The starting design is a 124-residue nanobody that lays its three CDR loops across helices and neighbouring strands and loops of the large ribosomal subunit protein uL6 from Synechococcus sp. All structures here are predicted, and every effect comes from comparing modelled interfaces, not from measurement.

Target sequence: MSRIGRRPIALPAKVEIQIDGQHIAVKGPKGQLSRSLPPLITVQQNAQMLTVSRLNDSRPARQLHGLCRTLVANMVDGVSKGFERRLELVGVGYRAAIQGSKLVLNVGYSHPVEIPFPPGIQIAVEGNNIIVVSGTDKELVGNTAARIRAVRPPEPYKGKGIRYLGEQVRRKAGKSGKAKK

Starting nanobody: QVQLVETGGGLVQPGGSLRLSCTASGFLLDFYSMNWVRQAPGKGLEWLSGIKAFGGGTSYADSVKGRFTISRDNAKNTLYLQMNSLQPDDTAVYFCARSLLSEDIGDLGFFDYWGQGTQVTVSS

Structure prediction before any mutation:
């Protein structure tokens, strides 16, 4: 079966990669990441470029090829410059705090909700209402932010809840001909 | 480092029950979709069951639906497979595997980490 090389991923000067079979590890100024790739996918380094290739042209191989190229590119960017997502608590009495290695959310439930930090993720709180999720693993940063938002998603009337910073929340208007905000 | 270790395999009589465990290290199970897969002697891989990240639900292959139950204990960072009504055809090496994407289960080519496997033998 043919292998089709896709456009290479450029390695920044301070980023190094180690490839051992299906296992890859990248190291850079912000830290290091490693992962195993599915058997249909290979990665090769040539000078300062990475090429992600597929073993054949099956539909699963084509889907994995694009996905894995994105994942490897995100690993390179993550160890180079890092990733961050910001969330905002909206609502009277809603607050967030860091307690040890846990995020503690008081968002209208009878008990606080506690979320542990996944390995490689830092969570900070600014002004008790902004949550900053950061790390080198873009997918884990995104999934951690999504989990935090899912604790209390924005409701449609007053927009109370946890939203991504700058997220537009659809609101229901009141009676016909009247709009709230 | 990410590691998955299966335990709980063994010899069981037909009609019996067995509970497999898969302990994860290097990541939190709640944040990933997880799968059970088996390989019978001389056969290919067969996906059995998956559980989605963040309580997103479970799914089962028709061959085990109603007999097997996937679950996890996030406090122990451990995935479980409860197997009931076992038959000789269930004899296999059983693996746990982590999905490449947090929302995907059931696609054998889309797993990035595998355990070493644990042997289950169903015999009189």
């Amino acid at each position: 079966m043919s292998r089709i090389g896709r456009r290479p991923i450029a390695l920044p000067a301070k980023v190094e990669i180690q490839i051992d079979g299906q296992h890859i590890a990248v190291k850079g100024p912000k830290g290091q990441l490693s992962r195993s790739l599915p058997p249909l996918i290979t990665v090769q380094q040539n000078a300062q470029m990475l090429t992600v290739s597929r073993l054949n042209d099956s539909r699963p191989a084509r889907q994995l090829h694009g996905l894995c190229r994105t994942l490897v590119a995100n690993m390179v960017d993550g160890v180079s410059k890092g990733f961050e997502r910001r969330l905002e608590l909206v609502g009277v009495g809603y607050r967030a705090a860091i307690q040890g290695s846990k995020l503690v959310l008081n968002v209208g439930y009878s008990h606080p909700v506690e979320i542990p930090f996944p390995p490689g993720i830092q969570i900070a709180v600014e002004g008790n209402n902004i949550i900053v999720v950061s790390g080198t693993d873009k997918e884990l940063v995104g999934n951690t932010a999504a989990r935090i938002r899912a604790v209390r998603p924005p409701e449609p009337y007053k927009g109370k809840g946890i939203r991504y910073l700058g997220e537009q929340v659809r609101r229901k208007a009141g009676k016909s001909g009247k709009a709230k905000k | 480092q990410v590691q998955l270790v299966e335990t709980g395999g063994g010899l069981v009589q037909p009609g019996g029950s067995l509970r497999l465990s898969c302990t994860a290290s290097g990541f939190l199970l709640d944040f990933y979709s997880m799968n059970w897969v088996r390989q019978a002697p001389g056969k290919g891989l067969e996906w059995l069951s998956g559980i989605k990240a963040f309580g997103g639900g479970t799914s089962y292959a028709d061959s085990v639906k109603g007999r097997f139950t996937i679950s996890r204990d996030n406090a122990k960072n451990t995935l479980y497979l409860q197997m009931n009504s076992l038959q000789p055809d269930d004899t296999a090496v059983y693996f746990c595997a982590r999905s490449l994407l947090s929302e995907d289960i059931g696609d054998l080519g889309f797993f990035d980490y595998w355990g070493q496997g644990t042997q289950v033998t169903v015999s009189s």

Residues are numbered sequentially along each chain, not by an antibody scheme. CDR1 and CDR2 meet the target around P118, L140, N143 and R147, where binder D30 forms a salt bridge with the arginine. CDR3 covers target P38, L64 and L67 and reaches the strand bearing target R35 and S36. Each candidate is built on the best design so far, called the baseline, and compared with it.

The first candidate is F31Y+A53W. In CDR1, F31 rests on target P118, L140, T144 and R147, while A53 in CDR2 has no stable contact. In silico, the pair looks like an upgrade, and it becomes the baseline. Y31 keeps those partners, adds target N143 and hydrogen-bonds to target R147, and W53 also meets N143. Fuller coverage of this helix may explain the gain, though neither swap is tested alone.

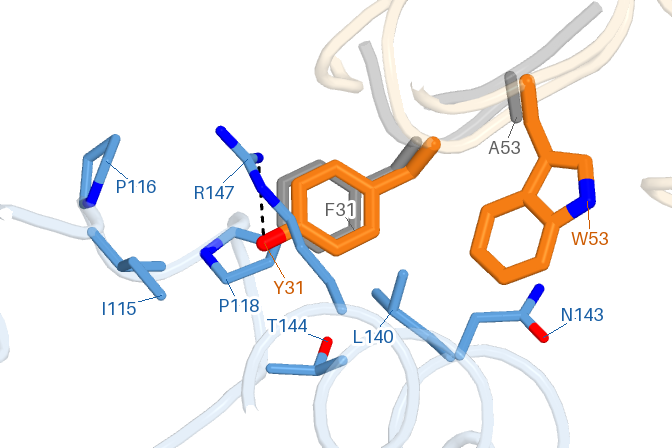
F31Y+A53W near target P118, N143 and R147, with old side chains gray, new ones orange and target residues blue. The close-ups each come from a single predicted structure, whose polar contacts are dashed; the text follows the consensus of the predictions, so the two can differ.

G109L replaces a CDR3 glycine that grazes target P38 and L64. It is expected to leave the complex essentially unchanged, and the baseline stays. The leucine reaches target L40 and P60, but binder D112 loses its salt bridge to target R35, so gain and loss may cancel.

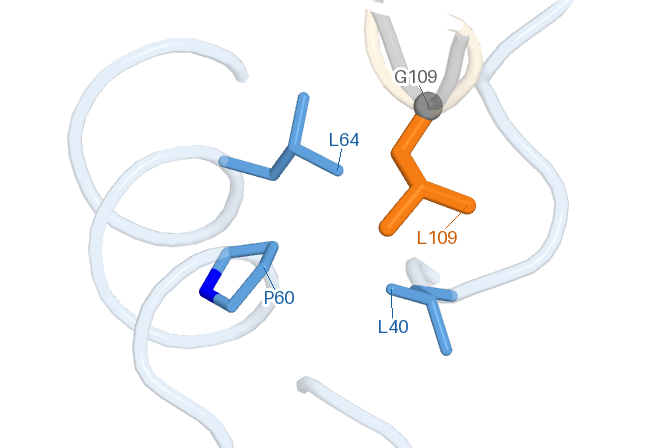
G109L beside target L40, P60 and L64.

L100Q+G109V alters the same glycine along with L100, a CDR3 residue lying against target P38, L67 and L71. The modelled complex is likely far looser than with the baseline. The binder cannot be placed reliably, so no new contacts can be read. A polar amide may suit this hydrophobic patch poorly, but the valine could also be responsible.

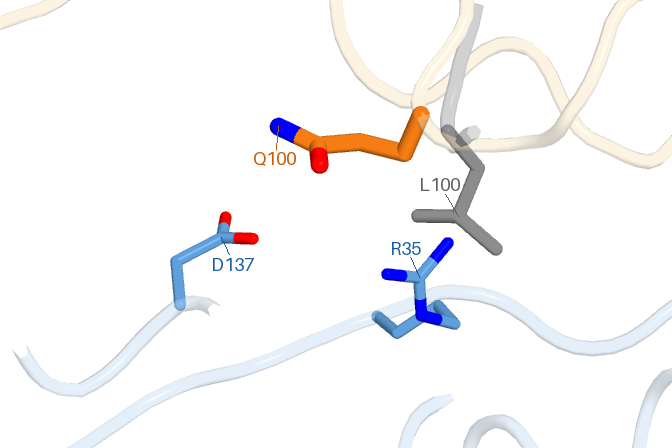
L100Q with target R35 and D137, the old binder superimposed on the new pose.

W53L exchanges the tryptophan on target N143 for a smaller hydrophobic residue. The model suggests that recognition is about the same, and W53 stays. Leucine only brushes N143, but binder F54 now touches it, perhaps compensating.

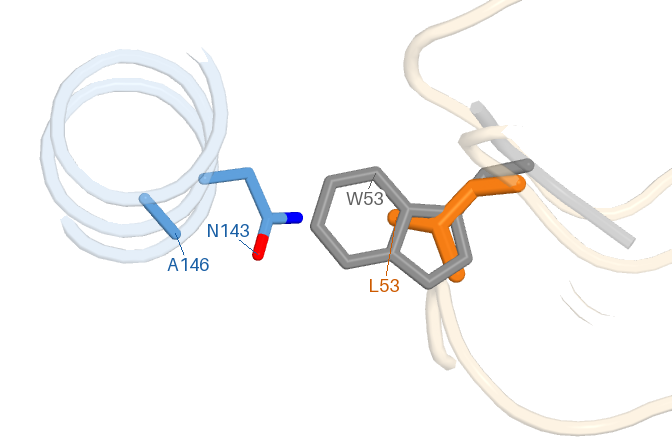
W53L beside target N143 and A146.

L28K puts a charge in CDR1, where leucine lies on target P118 and P119. Predicted engagement is reduced relative to the baseline. Lysine keeps only P118, and binder Y113 loses its hold on target S36, as does binder L100 on target L71. A charge probably fits poorly beside these nonpolar prolines.

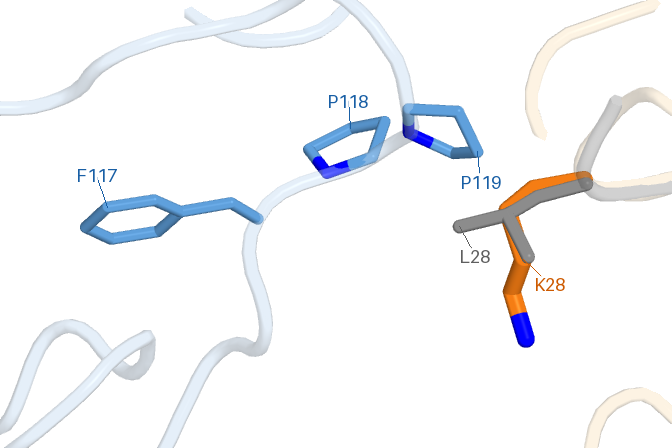
L28K near target F117, P118 and P119.

F54Q replaces the CDR2 ring that leans on target R147. Checked computationally, it looks like a wash and is not kept. Glutamine leans on the same arginine, suggesting that this contact does not require an aromatic ring.

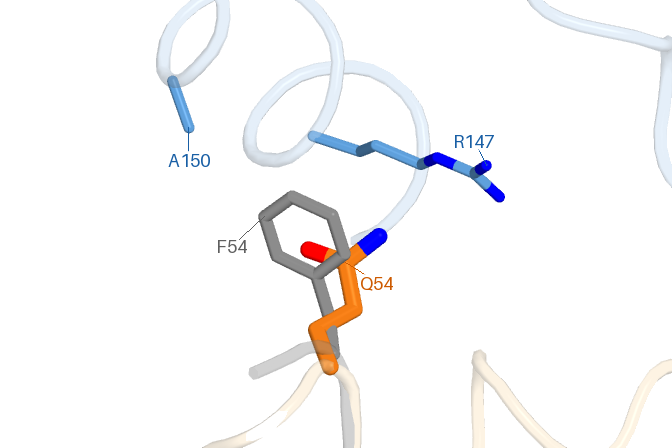
F54Q beside target R147 and A150.

S102N+F111M changes two CDR3 residues: S102 hydrogen-bonds to target N143, and F111 skims target P38. The pair is expected to leave the complex about as stable, so the baseline stands. N102 only grazes target E139 and N143, and M111 has no lasting contact, which suggests that the serine's bond is dispensable here.

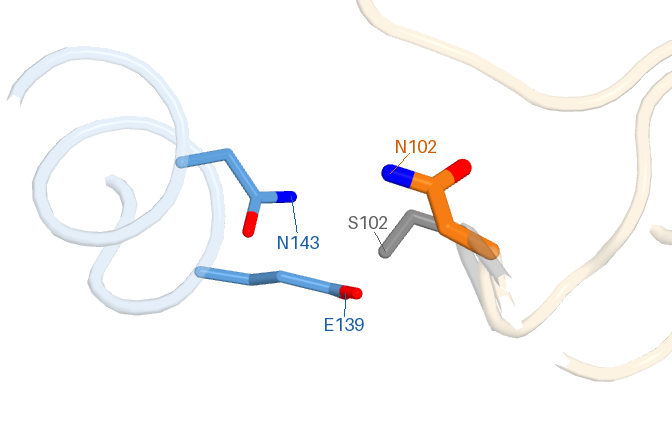
S102N near target E139 and N143.

L100Y enlarges the leucine that sits on target P38, L67 and L71. The resulting complex is predicted to be looser. Tyrosine keeps both leucines, reaches target R35 and hydrogen-bonds to target E139, but leaves P38, while binder Y31 slips off target L140. The larger ring may unsettle the fit by more than its new bond repays.

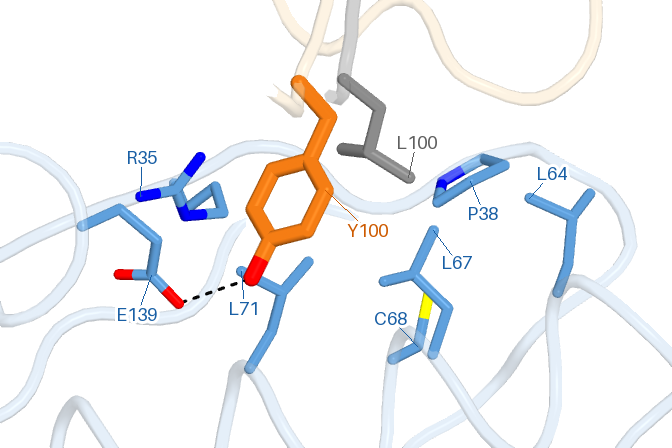
L100Y among target R35, P38, L67, L71 and E139.

D107N neutralizes a CDR3 aspartate with no stable target contact. The model suggests that it slightly enhances recognition, and it enters the baseline. Asparagine finds no partner either, so contacts do not explain the gain.

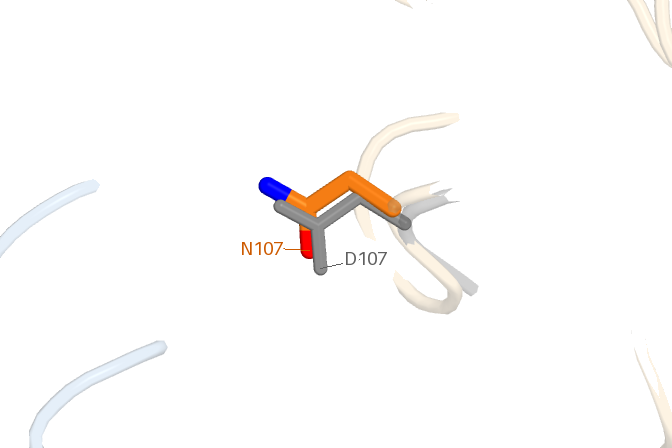
D107N, with no target residue close enough to draw.

G55K adds a charged side chain at a CDR2 position that has no regular partner on the target. Computed engagement improves, and the swap is carried forward. The lysine also makes no lasting contact, and binder F110 loses its contact with target L67. An effect on loop shape or overall charge is possible, but the contacts offer no explanation.

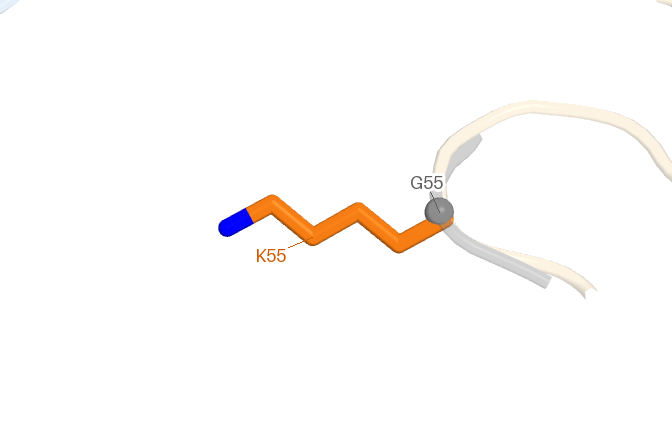
G55K, with no target residue within drawing range.

L28A+L29I+S33G+G109L combines three CDR1 swaps with one in CDR3. L28 rests on target P118 and P119, G109 grazes target P38 and L64, and L29 and S33 have no stable contact. In silico, the set looks like a slight upgrade and becomes the baseline. A28 only brushes the prolines, L109 meets target P60, and binder F110 regains target L67. G109L alone was neutral on an earlier baseline, and no single swap can be credited.

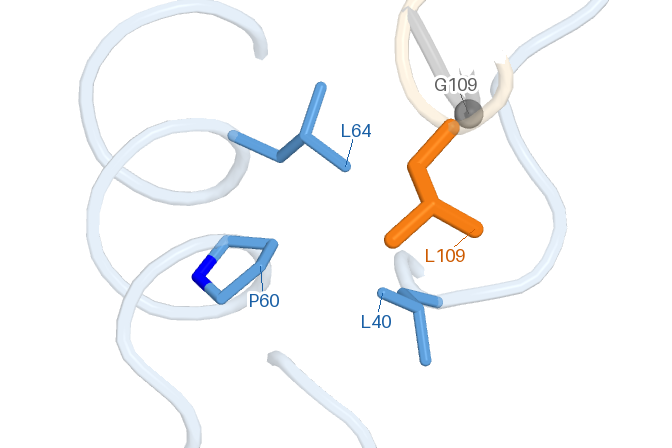
G109L near target L40, P60 and L64.

F110Y+D112W alters the CDR3 ring lying on target Q63, L64 and L67 and the aspartate paired with target R35. It is expected to weaken the complex greatly. Y110 loses Q63, and W112 trades the salt bridge for target P38, L64, C68 and L71, while binder L100 loses P38. The tryptophan may crowd an occupied patch, although the added hydroxyl could also cost.

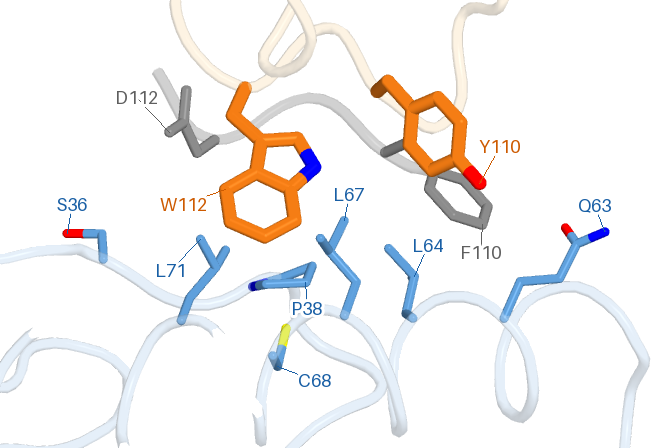
F110Y+D112W among target P38, Q63, L64, L67 and L71.

Y31I removes the ring that spans target P118, L140, N143, T144 and R147. The modelled complex is likely far looser than with the baseline. Isoleucine retains only L140 and N143, with a backbone hydrogen bond to the latter. A short, branched side chain apparently cannot bridge loop and helix as tyrosine and phenylalanine do.

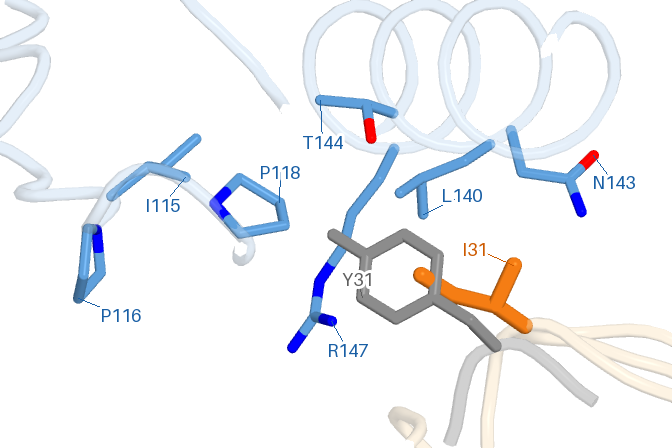
Y31I among target P118, L140, N143, T144 and R147.

W53G+L101P changes the tryptophan on target N143 and the CDR3 leucine on target L67. The model suggests that the pair severely hinders recognition. G53 makes no stable contact, and although P101 still touches L67, binder F110 loses target Q63 and L67. Lost bulk in CDR2, a proline-constrained CDR3, or both could be responsible.

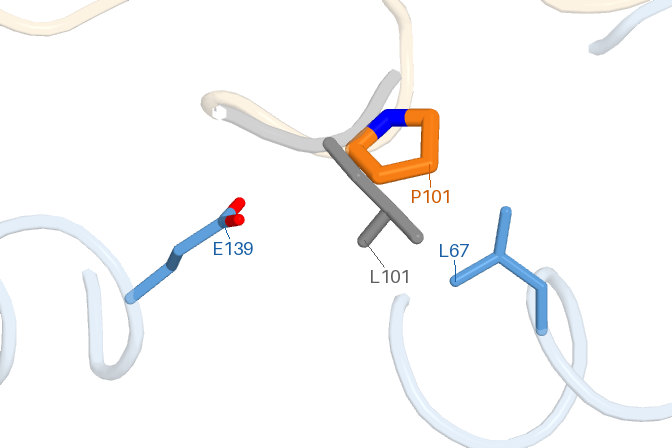
L101P near target L67 and E139.

W53Y+D104L puts a different ring against target N143 and replaces a CDR3 aspartate that lacks a regular partner. Predicted engagement falls below the baseline. Y53 still meets N143 and L104 stays free, while binder F110 loses target Q63 and binder S102 gains bonds to target E139. These changes give no clear cause.

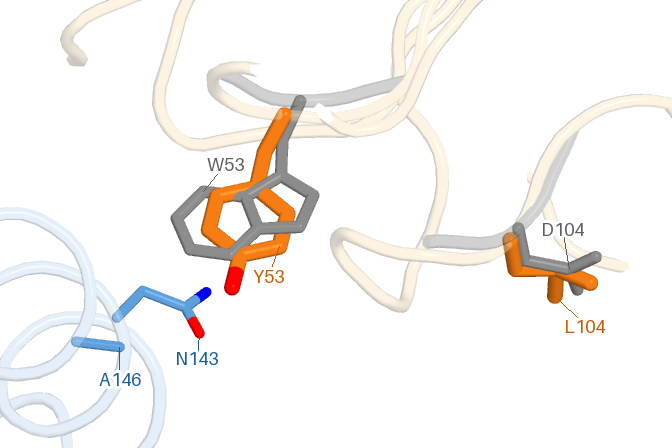
W53Y+D104L with target N143 and A146.

F54L+L109G+F110L+D112L touches both ends of the interface. On the target, F54's partners are R147 and A150, L109's is P60, F110's are Q63, L64 and L67, and D112's is R35. Computationally, the set looks like a downgrade. The binder shifts: L54 meets target I115 and R147, G109 loses contact, L110 only skims the helix, and L112 lies along target S36 to P38. The salt bridges of binder D30 and D112 both vanish, which plausibly contributes.

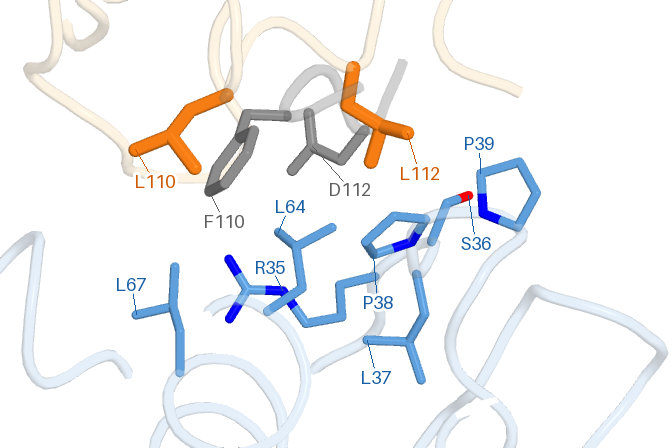
F110L+D112L near target R35, S36, P38, L64 and L67.

S99N+D104L+I105T+L108I changes four CDR3 residues without stable target contacts. It is expected to leave binding much as it is, and is not adopted. The new side chains also stay off the target, which may explain the tolerance. This hints that D104L was not the main liability when paired with W53Y.

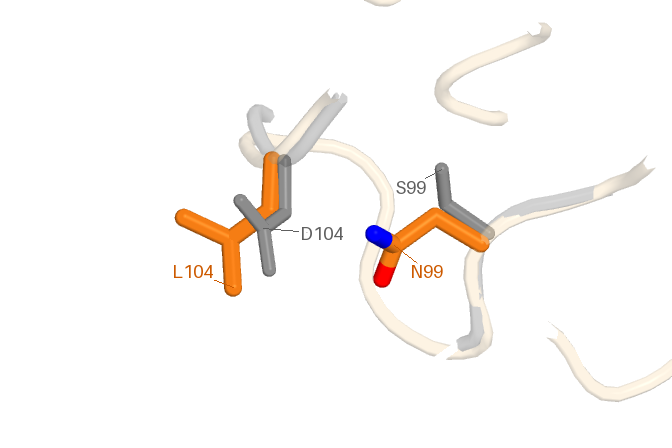
S99N+D104L, with no target residue near enough to draw.

R98Y+L109V replaces a CDR3 arginine close to the similarly charged target R35, together with the leucine on target P60. The complex is predicted to be far looser, and no dependable pose emerges. Any relief of repulsion is apparently outweighed: R98 may support the loop, or a β-branched valine may distort it.

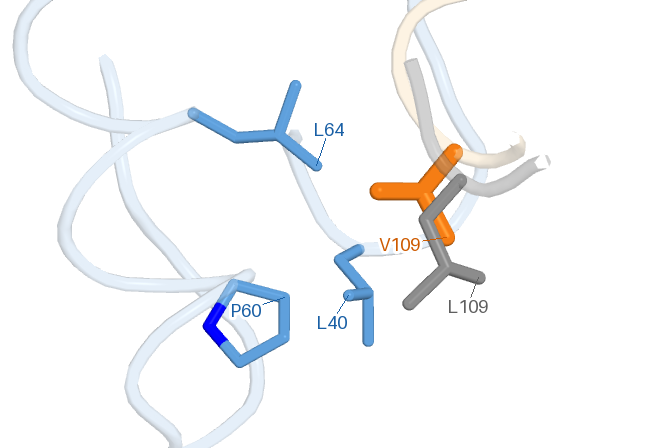
L109V near target L40, P60 and L64.

The best design overall carries L28A+L29I+F31Y+S33G+A53W+G55K+D107N+G109L. It is predicted to bind far better than the start, and its interface is modelled with confidence.

Final nanobody: QVQLVETGGGLVQPGGSLRLSCTASGFAIDYYGMNWVRQAPGKGLEWLSGIKWFKGGTSYADSVKGRFTISRDNAKNTLYLQMNSLQPDDTAVYFCARSLLSEDIGNLLFFDYWGQGTQVTVSS

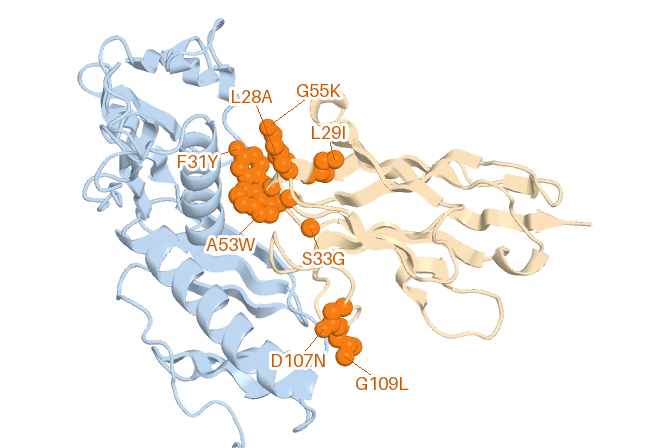
The final complex, with the target pale blue, the binder pale orange and side chains that differ from the start as orange spheres.

The predictions favor a binder that covers two patches of uL6. At the first, around target P118, L140, N143 and R147, the clearest preference is for an aromatic ring at binder position 31, where isoleucine is very costly. Binder D30 pairs with target R147 alongside it. Position 53 accepts tryptophan or leucine, and position 54 phenylalanine or glutamine. Position 28 can be leucine or, with its accompanying swaps, alanine, but lysine is disfavored.

At the second patch, around target P38, L64 and L67, the favored designs keep binder leucines at 100 and 101 and phenylalanine at 110, bordered by D112 on target R35 and Y113 bonded to the backbone of target S36. The predictions argue against tyrosine at 100 and against replacing F110 and D112 together. Glycine at 53, tyrosine at 98, glutamine at 100, proline at 101 and valine at 109 all occur in large predicted losses, and tyrosine at 53 in a smaller one, though never alone. Away from direct contact, the models favor lysine at 55 and, slightly, asparagine at 107, so positions outside the footprint are also worth varying.